Scientist: The target is putative NADH dehydrogenase [ubiquinone] 1 alpha subcomplex assembly factor 3 from Vitreoscilla.

Target sequence: MDFTEHNQGDVFRVDAYDAGSIEVAGQTYTQAILVKNNQVLPLDLATCQEMTEELLSELLQQSHQPELIVVGTGNKQQFLPPKLQVLIAKNRIGLEMMATPAACRTFNILLSEDRKVWAILWPTQAS

Starting minibinder: MSEEPSTIRRIIERFFRLALEEGDIEELFLFYSYFLEYFKENPEEEEDFLYAIREFRRYLRRLERLERQQ

All structures and outcomes here are computed, and none has been checked by experiment. What does F15N+F31A do to the binder?

Colleague: It is predicted to be strongly beneficial and becomes the best design so far. The starting design has no reliable pose, but now N15, on the binder's first helix, and A31, on its second, both rest against the target's loop residue F79. N15 also hydrogen-bonds to the target's Q85. Two bulky phenylalanines may have left too little room for F79, though neither substitution can take the credit alone.

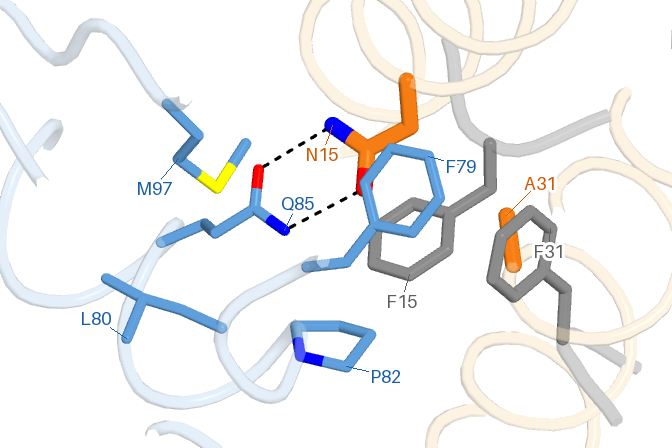
F15N+F31A near target F79, P82 and Q85, with old side chains in gray, new ones in orange and target residues in blue. The close-ups each come from a single predicted structure, whose polar contacts are dashed; the discussion ignores those that don't recur across predictions.

Scientist: Building on that, how does I8L+Y34E fare?

Colleague: The calculation strongly disfavors it. Position 8 only grazes the target's V86 with either side chain. The binder's Y34, on the second helix, lies against target Q49, F79 and P82, whereas glutamate keeps only P82. A charge may suit this largely nonpolar patch poorly, but I8L could share the blame.

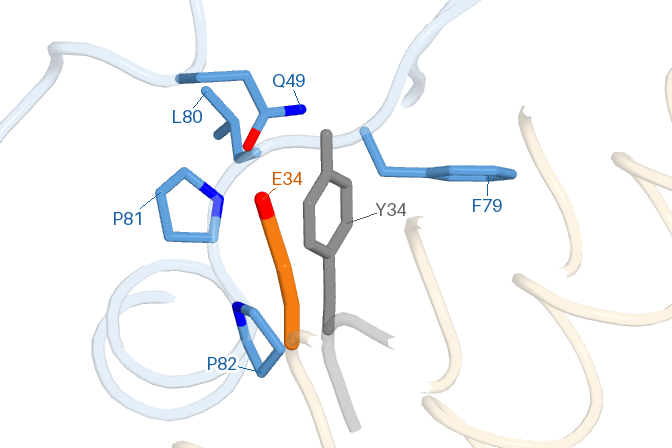
Y34E with target Q49, F79 and P82.

Scientist: What about T7I, on the first helix?

Colleague: That is predicted to be beneficial, and it is carried forward. Threonine touches the target's V86, and isoleucine keeps that contact while also reaching target K90. The larger, nonpolar side chain probably covers this target helix better, since lysine's long hydrocarbon stem offers a packing surface too.

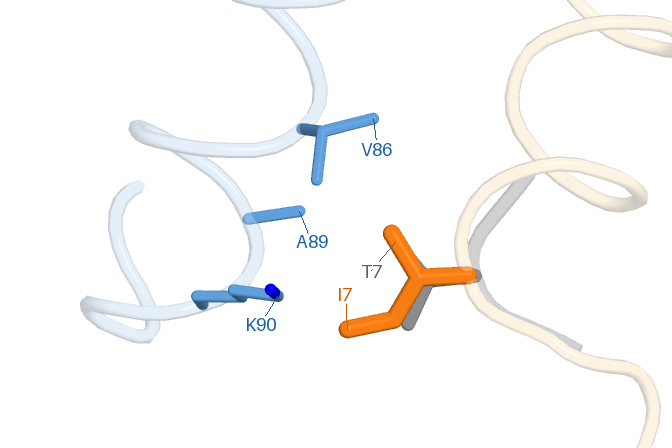
T7I with target V86, A89 and K90.

Scientist: And R14V, further along that helix?

Colleague: It is disfavored, so R14 stays. Arginine just brushes L95 on a target strand, while valine makes no lasting contact with the target. Reach may matter here, although so light a contact is only a partial explanation.

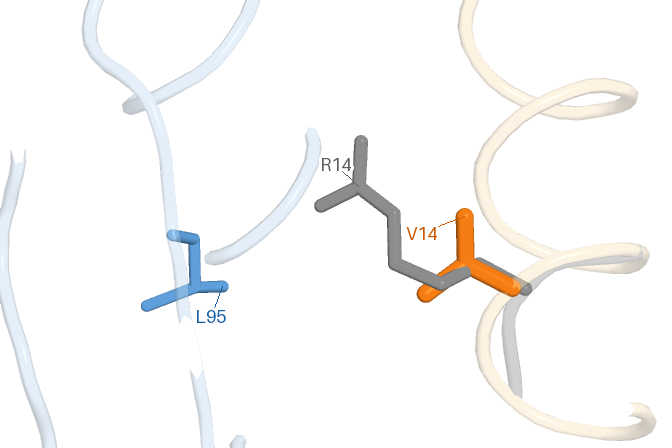
R14V with target L95.

Scientist: What happens with A31M?

Colleague: The prediction is that it is strongly deleterious. Methionine still touches the target's F79, as alanine does, but the binder's Y34 loses its own contact with that ring. This suggests a tight space, where a longer side chain disturbs the packing of its neighbors.

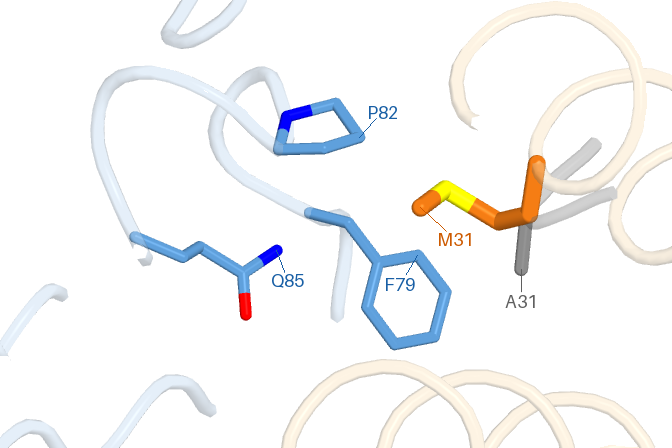
A31M with target F79, P82 and Q85.

Scientist: How does Y34F compare with the best design so far?

Colleague: It comes out as deleterious. Phenylalanine preserves the packing against target Q49, F79 and P82, but without the hydroxyl it loses tyrosine's hydrogen bond to Q49. An aromatic ring here seems to sit better with that polar anchor, which need not hold for other shapes of side chain.

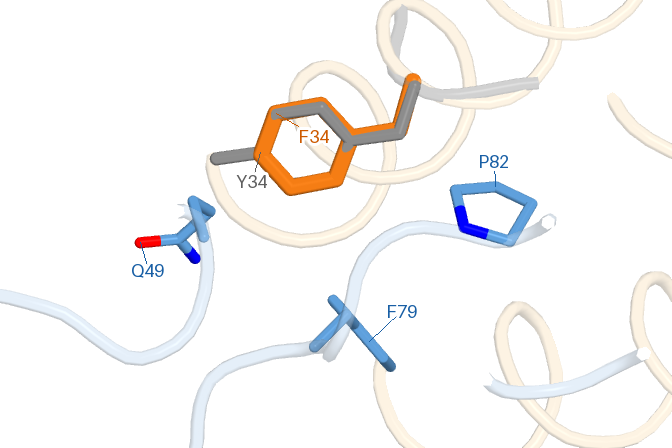
Y34F with target Q49, F79 and P82.

Scientist: What does the charge reversal E41K do?

Colleague: It is strongly disfavored by the calculation. The binder's E41, on the second helix, lightly touches the target's K83, and with lysine there the binder has no dependable pose at all. Repulsion between the two positive charges is a plausible cause.

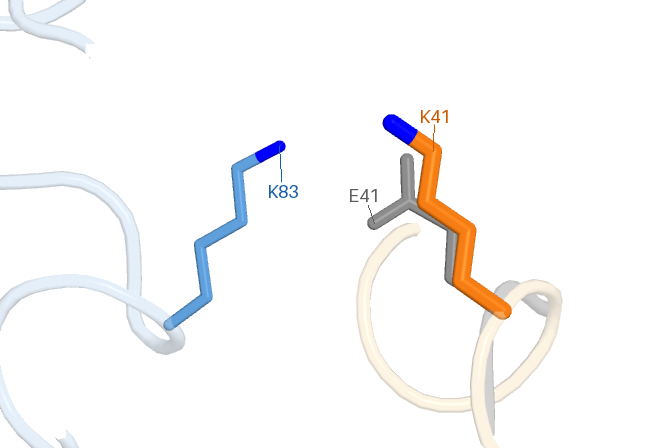
E41K laid onto the earlier design's pose, with target K83.

Scientist: And N15L+A31W?

Colleague: This mutant is predicted to be strongly deleterious, and it too fails to settle into a clear pose. N15 and A31 both sit against the target's F79. Leucine cannot supply asparagine's hydrogen bond to target Q85, and tryptophan is far larger than alanine. Crowding would agree with A31M, but the two effects cannot be separated.

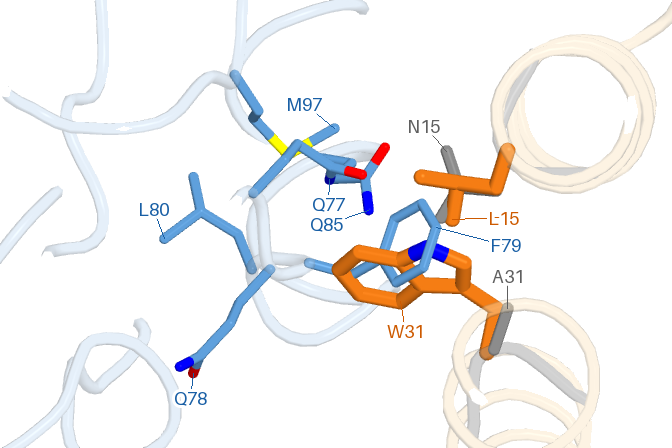
N15L+A31W laid onto the earlier design's pose, with target F79, Q85 and M97.

Scientist: What comes of L18N+Y34Q?

Colleague: It is predicted to be neutral and is not kept. On the first helix, N18 retains leucine's contact with target F79 and adds a backbone hydrogen bond with target Q77. Q34 gives up tyrosine's hydrogen bond to target Q49 and its packing on Q49 and F79, but still touches P82 and hydrogen-bonds to the F79 backbone. The binder's R14 also gains a hydrogen bond to target Q85. The new polar contacts may offset the losses.

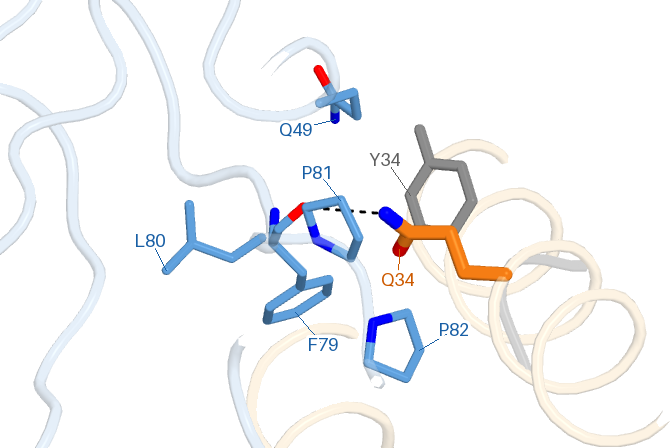
Y34Q with target Q49, F79 and P82.

Scientist: How about E27L+F49K?

Colleague: The calculation favors it, making it the new best design so far. On the second helix, E27 touches only target F79, while leucine lies against both Q77 and F79. The binder's E22 also comes to rest on Q77. Binder position 49, on the third helix, has no persistent target contact before or after. A nonpolar side chain beside the F79 ring is an appealing explanation, but F49K may contribute indirectly, and both are carried forward.

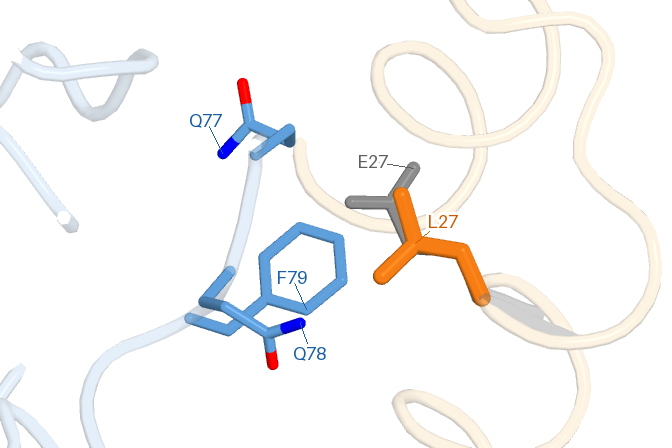
E27L with target Q77, Q78 and F79.

Scientist: From there, what does I11S+E41D give?

Colleague: A strongly deleterious prediction. The first helix's I11 packs against target Q85 and V86, and serine keeps only Q85, although the binder's I7 picks up target A89. E41 forms a salt bridge with target K83 in the best design so far, and aspartate preserves it. Suspicion therefore falls on position 11, though this pair alone cannot settle it.

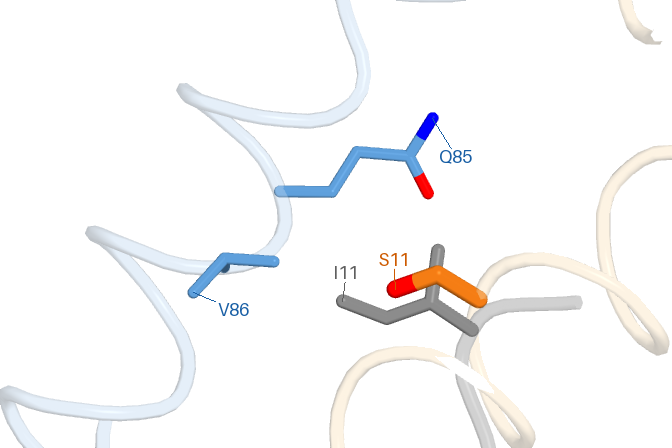
I11S with target Q85 and V86.

Scientist: What about I8K+F35H?

Colleague: The pair is heavily disfavored, and no trustworthy pose remains. Beforehand, I8 skims the target's V86, and F35, on the second helix, rests on target P82. Both substitutions replace a hydrophobic side chain with a more polar one, which could disturb the interface or the packing between the binder's own helices. Either might be responsible.

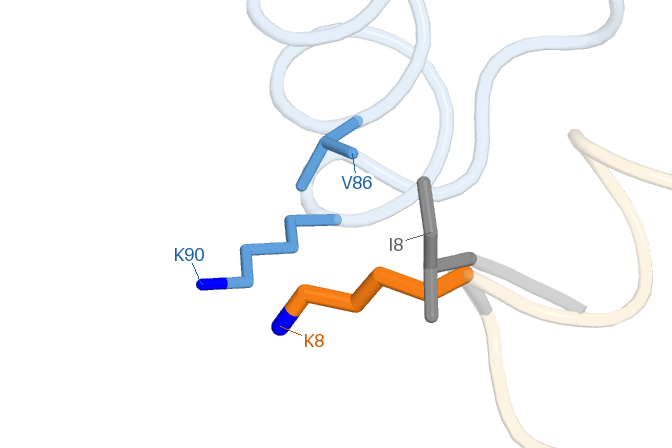
I8K with target V86 and K90.

Scientist: And I25L+Y34L?

Colleague: The calculation sees about no difference, so neither is adopted. Position 25, on the second helix, makes no sustained contact with the target in either form. L34 still packs against target Q49 and P82, but loses the F79 contact and the hydrogen bond to Q49. That bond is apparently dispensable here, and the contacts do not explain why this mutant holds up when Y34F does not.

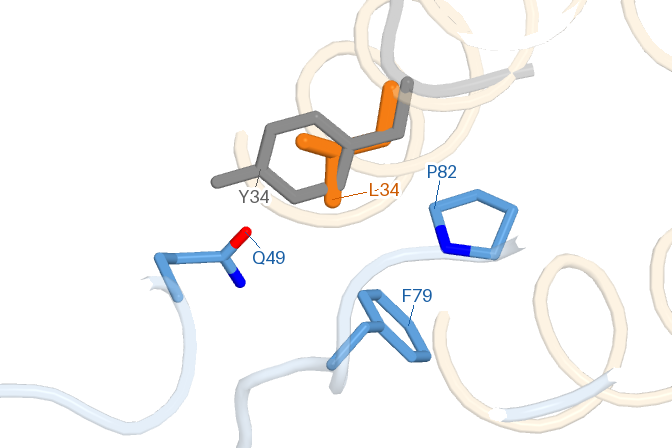
Y34L with target Q49, F79 and P82.

Scientist: What does I11S do by itself?

Colleague: It is predicted to be strongly deleterious even alone. Serine again keeps target Q85 and loses V86, and the binder's I7 again reaches target A89. The binder's Y34 also loses its hydrogen bond to target Q49. A small polar side chain probably leaves V86 poorly covered and lets the binder shift. E41D is thus not needed to explain the earlier drop, though its own effect remains unknown.

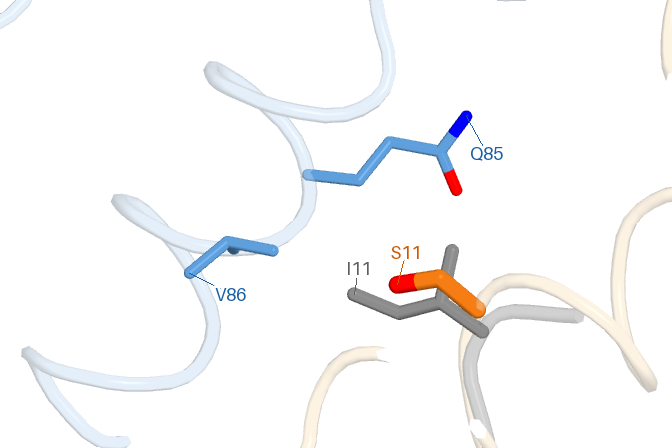
I11S with target Q85 and V86.

Scientist: How does L18E+Y34L turn out?

Colleague: Neutral, by the calculation, so the best design so far stands. E18 trades leucine's packing on target Q77 for a hydrogen bond and still touches F79. Of tyrosine's contacts, L34 keeps only target P82. Elsewhere, the binder's D24 gains a salt bridge with target K76 and its L30 meets target Q78, while its E22 and Y38 come away from target Q77 and V86, respectively. These gains and losses may roughly cancel.

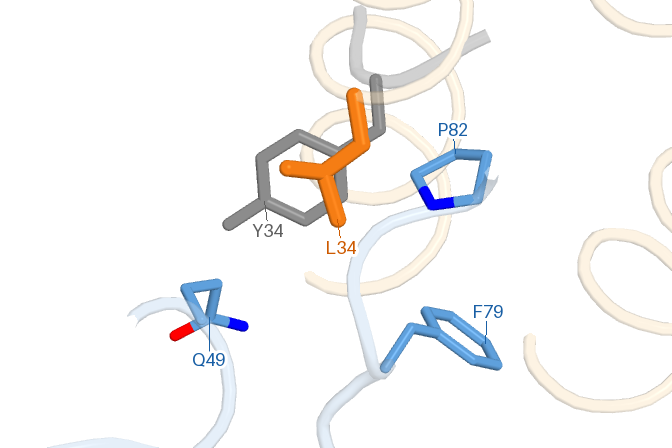
Y34L with target Q49, F79 and P82.

Scientist: And L18E alone?

Colleague: That is also predicted to be neutral and is left out. Glutamate again hydrogen-bonds to target Q77 in place of leucine's packing, and stays against F79. The binder's D24 pairs with target K76, and its L27 reaches target Q78. Position 18 seems to accept either polar or nonpolar chemistry, and extra contacts do not necessarily improve the prediction. Since adding Y34L leaves the outcome about the same, leucine appears tolerable at 34, at least alongside E18.

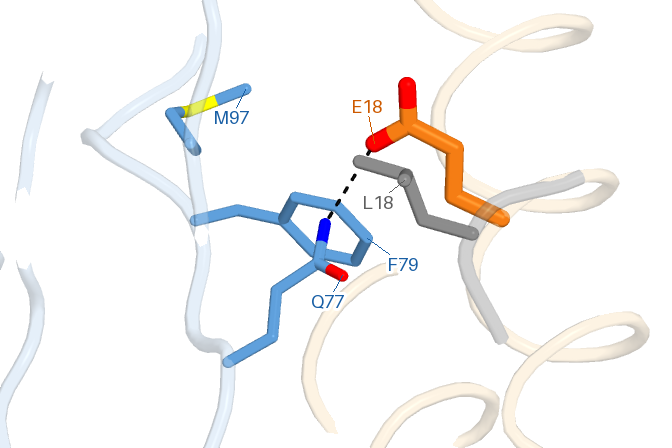
L18E with target Q77, F79 and M97.

Scientist: Which design is best overall?

Colleague: The one carrying T7I+F15N+E27L+F31A+F49K. The calculation strongly favors it over the start and gives it a confident interface.

Final sequence: MSEEPSIIRRIIERNFRLALEEGDIELLFLAYSYFLEYFKENPEEEEDKLYAIREFRRYLRRLERLERQQ

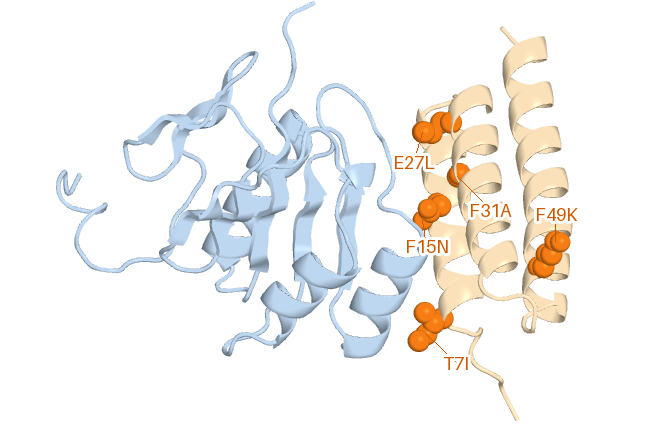
The whole final complex, with the target in pale blue, the binder in pale orange and side chains that differ from the start as orange spheres.

Scientist: So what does this target want from a binder?

Colleague: The predictions favor a close fit around the target's F79 and along its helix from P82 to K90. Binder N15, L18, L27 and A31 surround F79. The favored arrangement has a small residue at 31, an asparagine at 15 that hydrogen-bonds to target Q85, and a leucine at 27, although each arrives as part of a pair. Position 18 is more forgiving.

Along the target helix, the predictions favor isoleucines at binder positions 7 and 11 to cover V86, while binder F35 and Y38 supply aromatic packing on P82. Tyrosine at 34 links target Q49, F79 and P82 and is preferred to phenylalanine, though leucine and glutamine are tolerated in paired mutants. At the edges, the calculation favors an acidic residue at 41 facing target K83, and the long R14, which in the final model hydrogen-bonds to the backbone of target L95.

The substitutions to avoid, by these predictions, are those putting bulk at 31, serine at 11, valine at 14 or a positive charge at 41. Changes at 8 and 35, and glutamate at 34, also call for caution, though they appear only in disfavored pairs.